Engineer: The surface this antibody Fv covers is a pair of helical stretches and the loop between them, on an HTH lysR-type domain-containing protein.

The target sequence is: MDTERLRAFVALAEHGHFARAAHRLNITQPGLTKRIHALEAELGGALFDRQRQPAGVTPLGRLLLPQARRILSDIDALVDDARRAAAGEIGSLAIGFGL

The starting design, numbered sequentially along each chain, is: VH: EVQLVESGGGLVQPGGSLRLSCAASGFTISDYYIHWVRQAPGKGLEWVARIEPDMGFTNYADSVKGRFTISADTSKNTAYLQMNSLRAEDTAVYYCARDDEESGKVGLDYWGQGTLVTVSS VL: DIQMTQSPSSLSASVGDRVTITCRASQDIDDDLAWYQQKPGKAPKLLIYSADSLQSGVPSRFSGSGSGTDFTLTISSLQPEDFATYYCQQGAKIPLTFGQGTKVEIK

The predicted pose of the binder on its target:
Amino acid sequence: MDTERLRAFVALAEHGHFARAAHRLNITQPGLTKRIHALEAELGGALFDRQRQPAGVTPLGRLLLPQARRILSDIDALVDDARRAAAGEIGSLAIGFGL
Amino acid sequence: EVQLVESGGGLVQPGGSLRLSCAASGFTISDYYIHWVRQAPGKGLEWVARIEPDMGFTNYADSVKGRFTISADTSKNTAYLQMNSLRAEDTAVYYCARDDEESGKVGLDYWGQGTLVTVSS
Amino acid sequence: DIQMTQSPSSLSASVGDRVTITCRASQDIDDDLAWYQQKPGKAPKLLIYSADSLQSGVPSRFSGSGSGTDFTLTISSLQPEDFATYYCQQGAKIPLTFGQGTKVEIK
């Protein structure tokens, strides 16, 4: 499981439409479909019900969506913290090595 | 018969502008993605931009962002590429091409014959 | 960006030869790959869509295979009209990217 598959899941759940979700992620619709199918295979269950129009989130998808959002938020926070440290915004580390 | 016909190419000085047209027939452009792909003389193919005409979503190559604008007029069944701030490295044959992405297929199934853009002092 | 690397850059072959061209993606693209043929002064023509599916009107001597990062275009018995440049293209991620091309020449 990787962050790209989780972002695909969250984006499609938030937007409800493949073209819009794919655009938001800067990927193609085939690329989005592959990521969703790979995540569903890894988790052993469908996250979207495509028999209905528009495709809806399954009970498994509704269960996992808040957790997926938290995981992605924590990943983004980690990256932001690293960038601030490298830029000297968390300045004690940078000063220590500057000597 | 599915056809794409490009027009609007020509010779232009650096910093100039051109507008390319891609007239489609035999299909409705709002059902497909429309791409622009260019080929510099003696070089390979480079993707430039695409538009989903129904929702208006666009994507651009980094080399053209902020300078080129893709658009579509569905009432004329035509896509456009507005090219501003042209540079020598924009010299190429410009193709428009159709993409049936919503069917899940990957590939540009129909191409126009191309229109030459030459950017030279 | 996903880099697409073709091999070889050029090859010489005789009519009737089996020709194999490879394409490697810098990232896993599943089957989101297309192959094109281009003759001098002409637009590219789609041969293979979605890695292994033959486009309508394309001769059955052309075939595609592969998934993930490694892909192959095969011409089972080269014909005189097959002397051209061939390109692969990934369609998984923006920007769309092409291989640098493979020129197939007469020996």

Analyst: The heavy chain covers target A19, R20, H23 and Q29, the light chain meets target N26, I27 and K34, and both reach target T28 and P30. All structures and outcomes here come from computation, not from measurement.

Engineer: Does the first trial, heavy-chain N59M/light-chain D30E, weaken or strengthen the grip?

Analyst: It greatly weakens the predicted grip. Originally, heavy-chain N59 grazes target H23 and N26, and light-chain D30 rests against target K34. The mutant cannot be placed reliably, so contacts offer no explanation. The starting design remains the current lead.

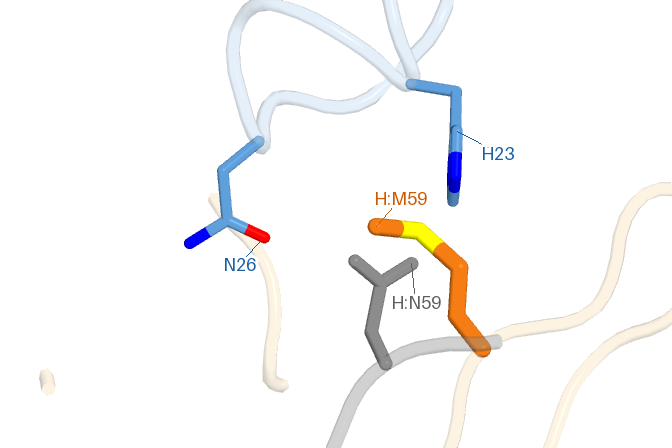
Heavy-chain N59M near target H23 and N26, with the old side chain gray, the new one orange and target residues blue. Dashes in these pictures mark polar contacts in a single prediction; the text goes by what most predictions agree on, which may be fewer bonds.

Engineer: Is light-chain D32T/G91S harmful or helpful to the complex?

Analyst: Harmful, in the prediction. Light-chain position 32, in CDR-L1, still touches target P30 but loses its salt bridge to K34, while position 91 keeps its backbone hydrogen bond to target T28. Losing that lysine contact with nothing in return may be the cost.

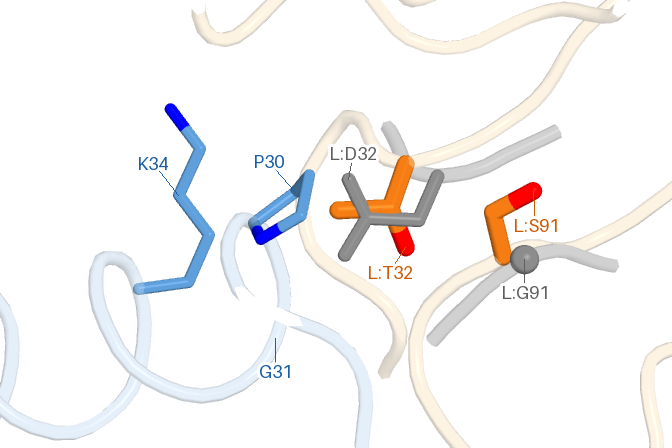
Light-chain D32T/G91S with target P30, G31 and K34.

Engineer: Does heavy-chain E102N/light-chain D32L raise binding?

Analyst: It does, as modelled, and becomes the current lead. Heavy-chain N102 in CDR-H3 hydrogen-bonds to target Q29, which the glutamate only brushes. Light-chain L32 gives up the salt bridge but lies against both target P30 and K34, plausibly suiting the proline ring and the lysine's hydrocarbon stem. Either mutation could carry the gain.

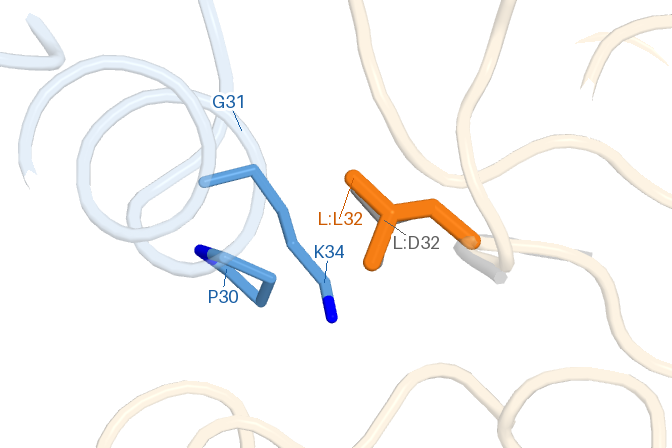
Light-chain D32L with target P30, G31 and K34.

Engineer: Is binding impaired by heavy-chain M55E/T58K?

Analyst: Not at all; predicted binding is enhanced, and both mutations join the current lead. In CDR-H2, position 55 trades packing against target H17 for a salt bridge with target R20, while position 58 only skims target H23 either way. Heavy-chain E52 also settles against target A19, and light-chain I94 gains a hydrogen bond to target N26. The charge pair is a likely contributor, though not isolated.

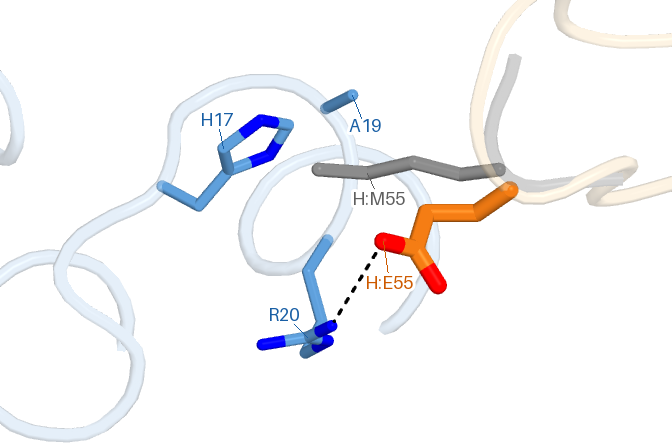
Heavy-chain M55E with target H17, A19 and R20.

Engineer: Does heavy-chain Y33F/light-chain G91R weaken or strengthen binding?

Analyst: It weakens computed binding. Without its hydroxyl, heavy-chain position 33 in CDR-H1 cannot hydrogen-bond to target Q29. Light-chain R91 retains the backbone bond to target T28, but nearby light-chain K93 loses its salt bridge to target E4, and light-chain I94 loses a bond to target N26. Both mutations may contribute.

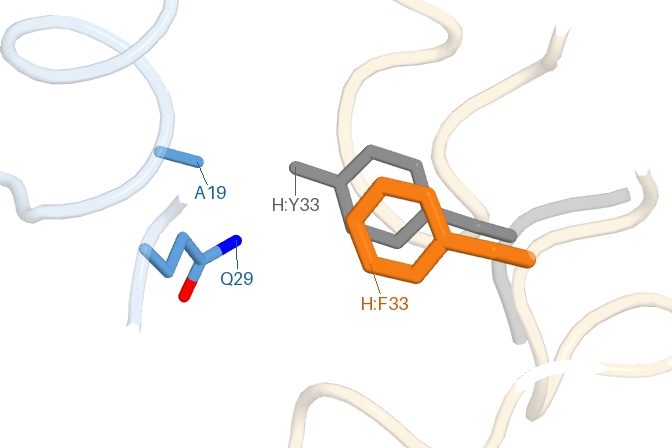
Heavy-chain Y33F with target A19 and Q29.

Engineer: With heavy-chain V106L/light-chain I94H, would the binder hold on more firmly?

Analyst: No, far less firmly, by prediction. Heavy-chain V106 sits against target P30, whereas leucine finds no stable contact, suggesting that shape matters here. Light-chain H94 still packs against target N26 and I27 but keeps only one of two hydrogen bonds to N26. The bridge from light-chain K93 to target E4 also goes.

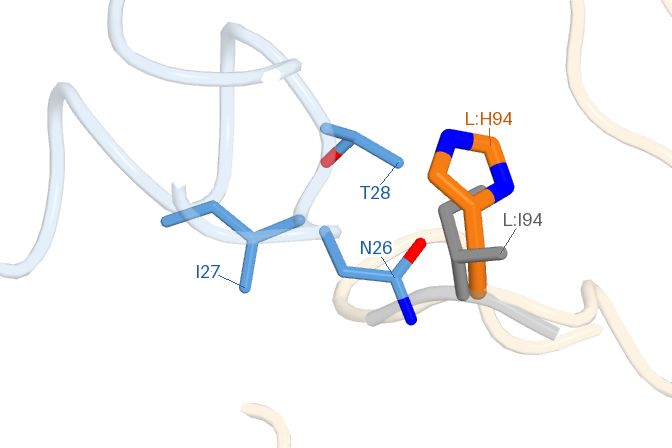
Light-chain I94H with target N26, I27 and T28.

Engineer: What does heavy-chain E52D/light-chain D31R do to the grip?

Analyst: It sharply weakens the modelled grip. The shorter heavy-chain D52 no longer reaches target A19. Light-chain R31 loses the aspartate's salt bridge to target K34, and the two positive charges may repel. Light-chain I94 also loses both hydrogen bonds to target N26, and new bonds elsewhere apparently fail to compensate.

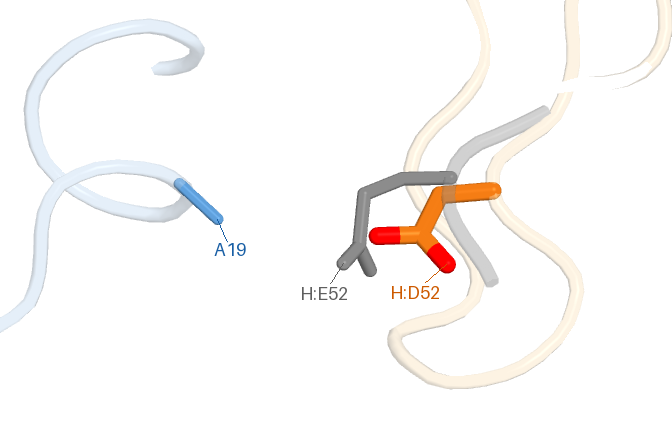
Heavy-chain E52D with target A19.

Engineer: Is heavy-chain Y33E/light-chain D31N helpful or harmful?

Analyst: Very harmful, as computed. Heavy-chain E33 loses the tyrosine's bond to target Q29, and light-chain N31 reduces the salt bridge with target K34 to a hydrogen bond. Light-chain D30 picks up that bridge, so the damage may lie more in the heavy chain, where E52 also leaves target A19 and E101 leaves target T28.

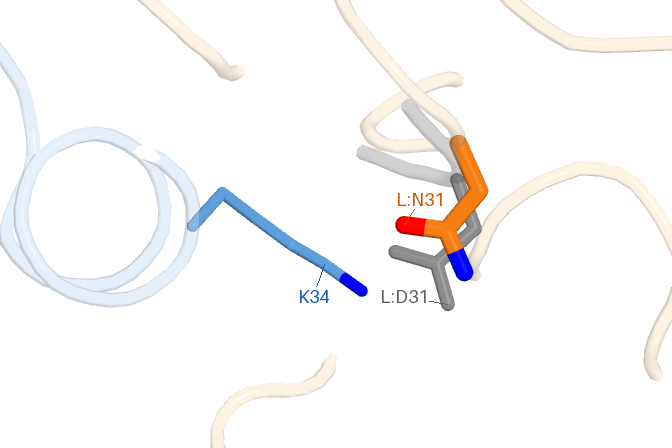
Light-chain D31N with target K34.

Engineer: Say whether heavy-chain E101Q/light-chain K93L raises binding.

Analyst: It doesn't; it lowers predicted binding. Heavy-chain Q101 keeps the glutamate's contacts with target Q29 and P30 but not T28. Light-chain L93 exchanges the salt bridge with target E4 for packing against target I27, and removes a positive charge near target R35. With gains and losses mixed, the contacts don't settle the cause.

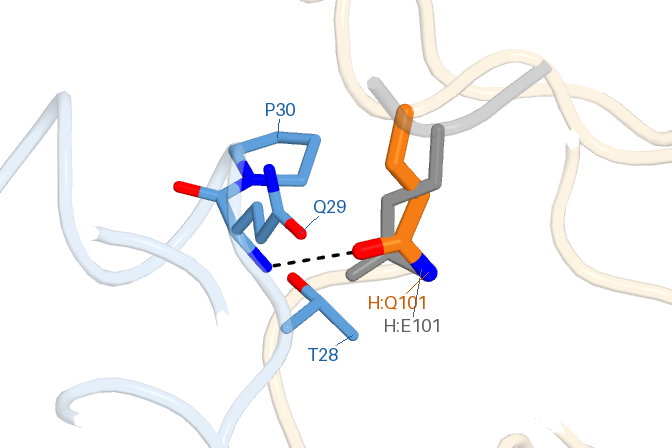
Heavy-chain E101Q with target T28, Q29 and P30.

Engineer: Is binding impaired by heavy-chain Y33L/F57S?

Analyst: Yes, severely, in the model. The heavy-chain F57 ring spans target A19, R20 and H23, while the small serine reaches only H23. Heavy-chain L33 loses the bond to target Q29, and heavy-chain E52 slips off target A19. Removing both rings probably leaves this surface poorly covered.

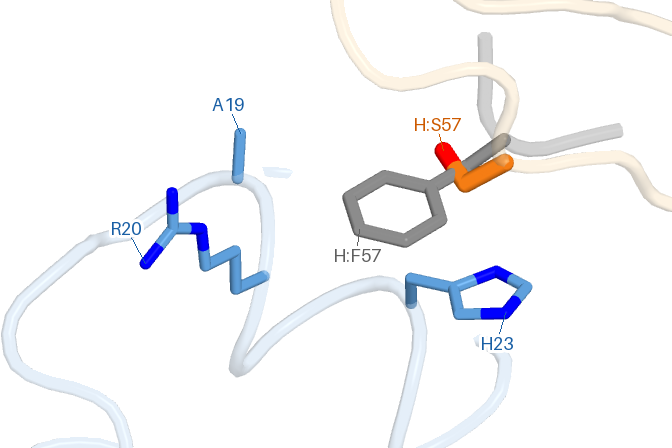
Heavy-chain F57S with target A19, R20 and H23.

Engineer: Does heavy-chain R50T/light-chain L32F strengthen or weaken binding?

Analyst: It is predicted to weaken it greatly. In the current lead, heavy-chain R50 lightly touches target I27 and T28, and light-chain L32 fits against target P30 and K34. No dependable arrangement emerges for the mutant, so the reason stays open.

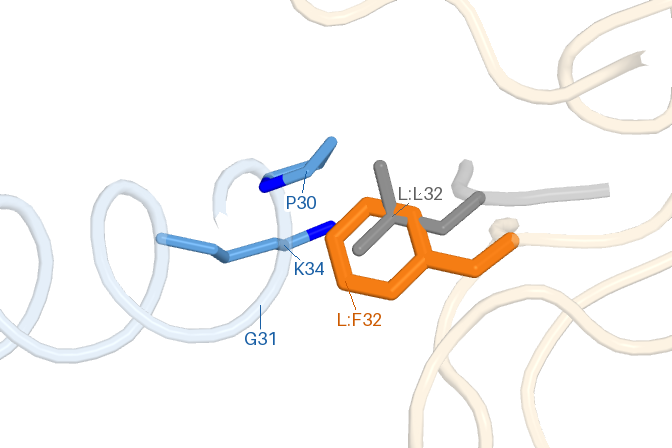
Light-chain L32F with target P30, G31 and K34.

Engineer: Would heavy-chain E101L/light-chain K93A give a firmer hold?

Analyst: No, a much looser one is expected. Heavy-chain E101 lies along target T28, Q29 and P30 and hydrogen-bonds to the Q29 backbone; leucine cannot make that bond and scarcely reaches Q29. Heavy-chain N102 loses its own bond there, and light-chain A93 forfeits the bridge to target E4.

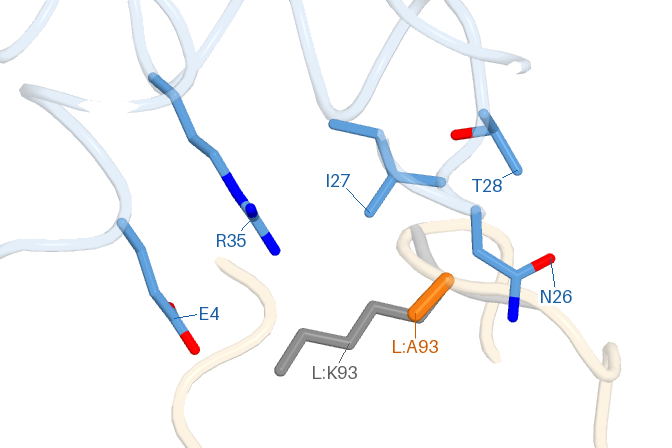
Light-chain K93A with target E4, N26, I27, T28 and R35.

Engineer: Does light-chain A92D/K93I loosen or tighten the grip?

Analyst: It tightens the predicted grip and becomes the current lead. In CDR-L3, D92 keeps the backbone bonds to target T28 and adds salt bridges to target K34 and R35. Light-chain I93 makes little contact but removes the like charge beside target R35. Better charge matching seems to outweigh two lost bridges, light-chain K93 to target E4 and light-chain D31 to target K34.

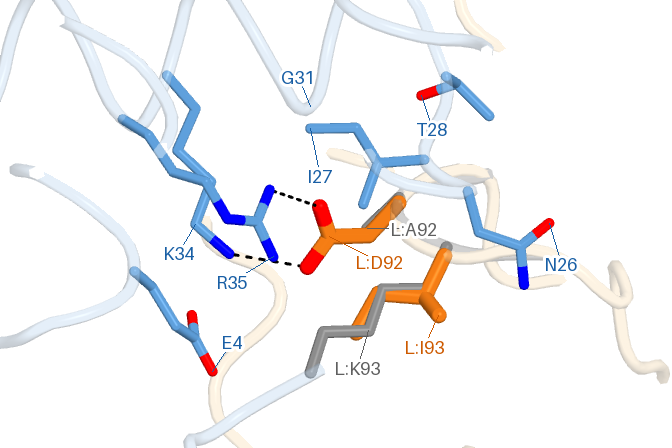
Light-chain A92D/K93I with target E4, N26, I27, T28, G31, K34 and R35.

Engineer: Does heavy-chain N59F/G104A harm or help the complex?

Analyst: It harms the modelled complex. Heavy-chain F59 packs against target H23 and N26, which asparagine only grazes, and position 104 stays at the edge of target P30. Light-chain I94 loses a hydrogen bond to target N26, so the added bulk may disturb the neighbouring loop contact.

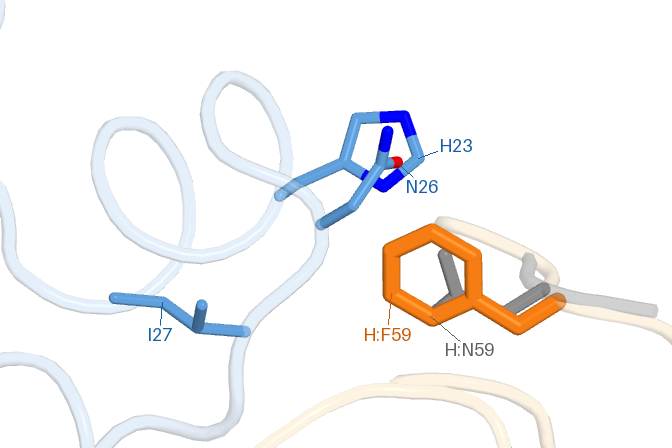
Heavy-chain N59F with target H23, N26 and I27.

Engineer: Does heavy-chain G104H/light-chain D92Y raise binding?

Analyst: It doesn't; computed binding falls. Heavy-chain H104 gains contacts with target F18, Q29 and T33. Light-chain Y92 touches target G31 and hydrogen-bonds to R35, but loses both salt bridges, while light-chain I94 loses its backbone pairing with target N26. Those losses may dominate, even though light-chain D30 and D31 now bridge to target K34.

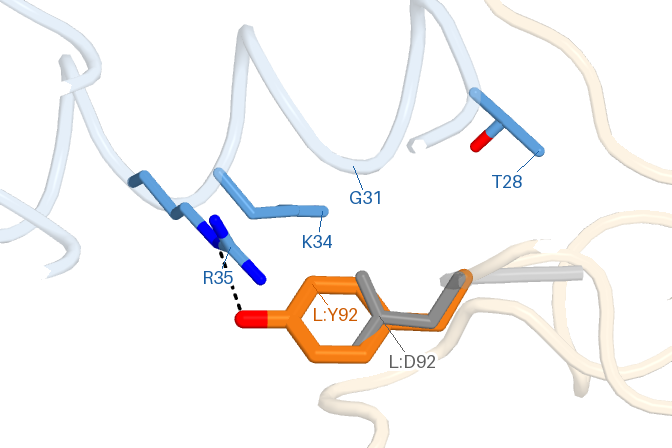
Light-chain D92Y with target T28, G31, K34 and R35.

Engineer: Is binding impaired by heavy-chain E101T/V106M?

Analyst: Yes, impaired, according to the prediction. The original pair covers target T28, Q29 and P30, but neither replacement holds a steady contact, and heavy-chain N102 loses its bond to target Q29. CDR-H3 appears to need particular lengths and shapes here.

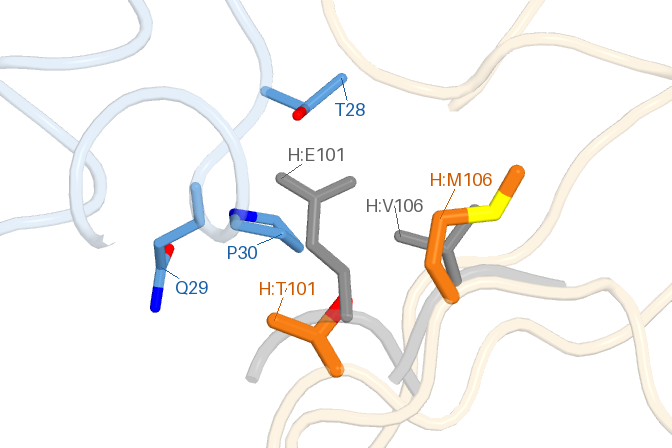
Heavy-chain E101T/V106M with target T28, Q29 and P30.

Engineer: Does heavy-chain K58T/light-chain D92A weaken or strengthen binding?

Analyst: It weakens predicted binding. Both mutations restore starting residues. Heavy-chain position 58 remains marginal at target H23, while light-chain A92 keeps the backbone bonds to target T28 but loses the bridges to K34 and R35. That points to the aspartate, although this trial doesn't isolate it.

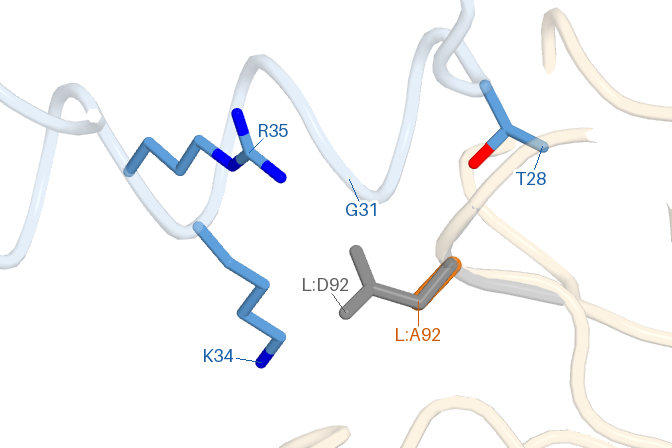
Light-chain D92A with target T28, G31, K34 and R35.

Engineer: Which design is best overall?

Analyst: The one carrying heavy-chain M55E/T58K/E102N and light-chain D32L/A92D/K93I. Its predicted binding is far better than the starting design's, and its interface is modelled with confidence.

Its sequence is: VH: EVQLVESGGGLVQPGGSLRLSCAASGFTISDYYIHWVRQAPGKGLEWVARIEPDEGFKNYADSVKGRFTISADTSKNTAYLQMNSLRAEDTAVYYCARDDENSGKVGLDYWGQGTLVTVSS VL: DIQMTQSPSSLSASVGDRVTITCRASQDIDDLLAWYQQKPGKAPKLLIYSADSLQSGVPSRFSGSGSGTDFTLTISSLQPEDFATYYCQQGDIIPLTFGQGTKVEIK

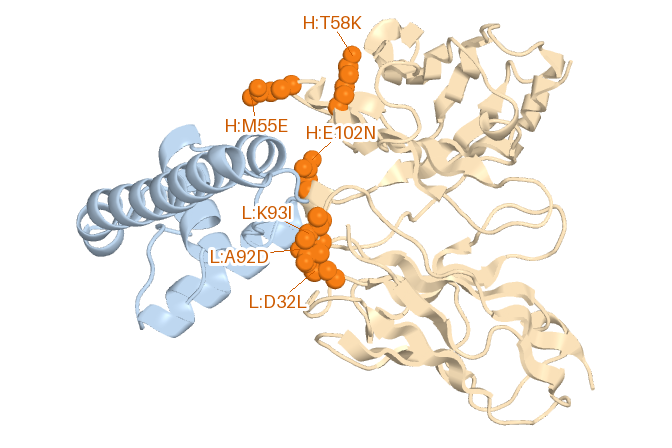
The whole final complex, with the target pale blue, the binder pale orange and side chains that differ from the start as orange spheres.

Engineer: What does this target want from a binder?

Analyst: The predictions favor acids facing its basic residues: heavy-chain E55 at target R20, and light-chain D92 at target K34 and R35. They favor hydrogen-bonding side chains around target Q29, namely heavy-chain Y33, E101 and N102. For packing, they favor aromatic heavy-chain F57 across target A19, R20 and H23, the reach of heavy-chain E52 to target A19, and aliphatic heavy-chain V106 and light-chain L32 at target P30. The light-chain backbone at 91, 92 and 94 holds the target loop at N26 and T28.

Because the mutations come in pairs, each preference is an inference. Still, the predictions argue against stripping those aromatic rings, placing positive charge near target K34 and R35, enlarging the side chains that flank target P30, or adding bulk at the expense of backbone hydrogen bonds to the target loop.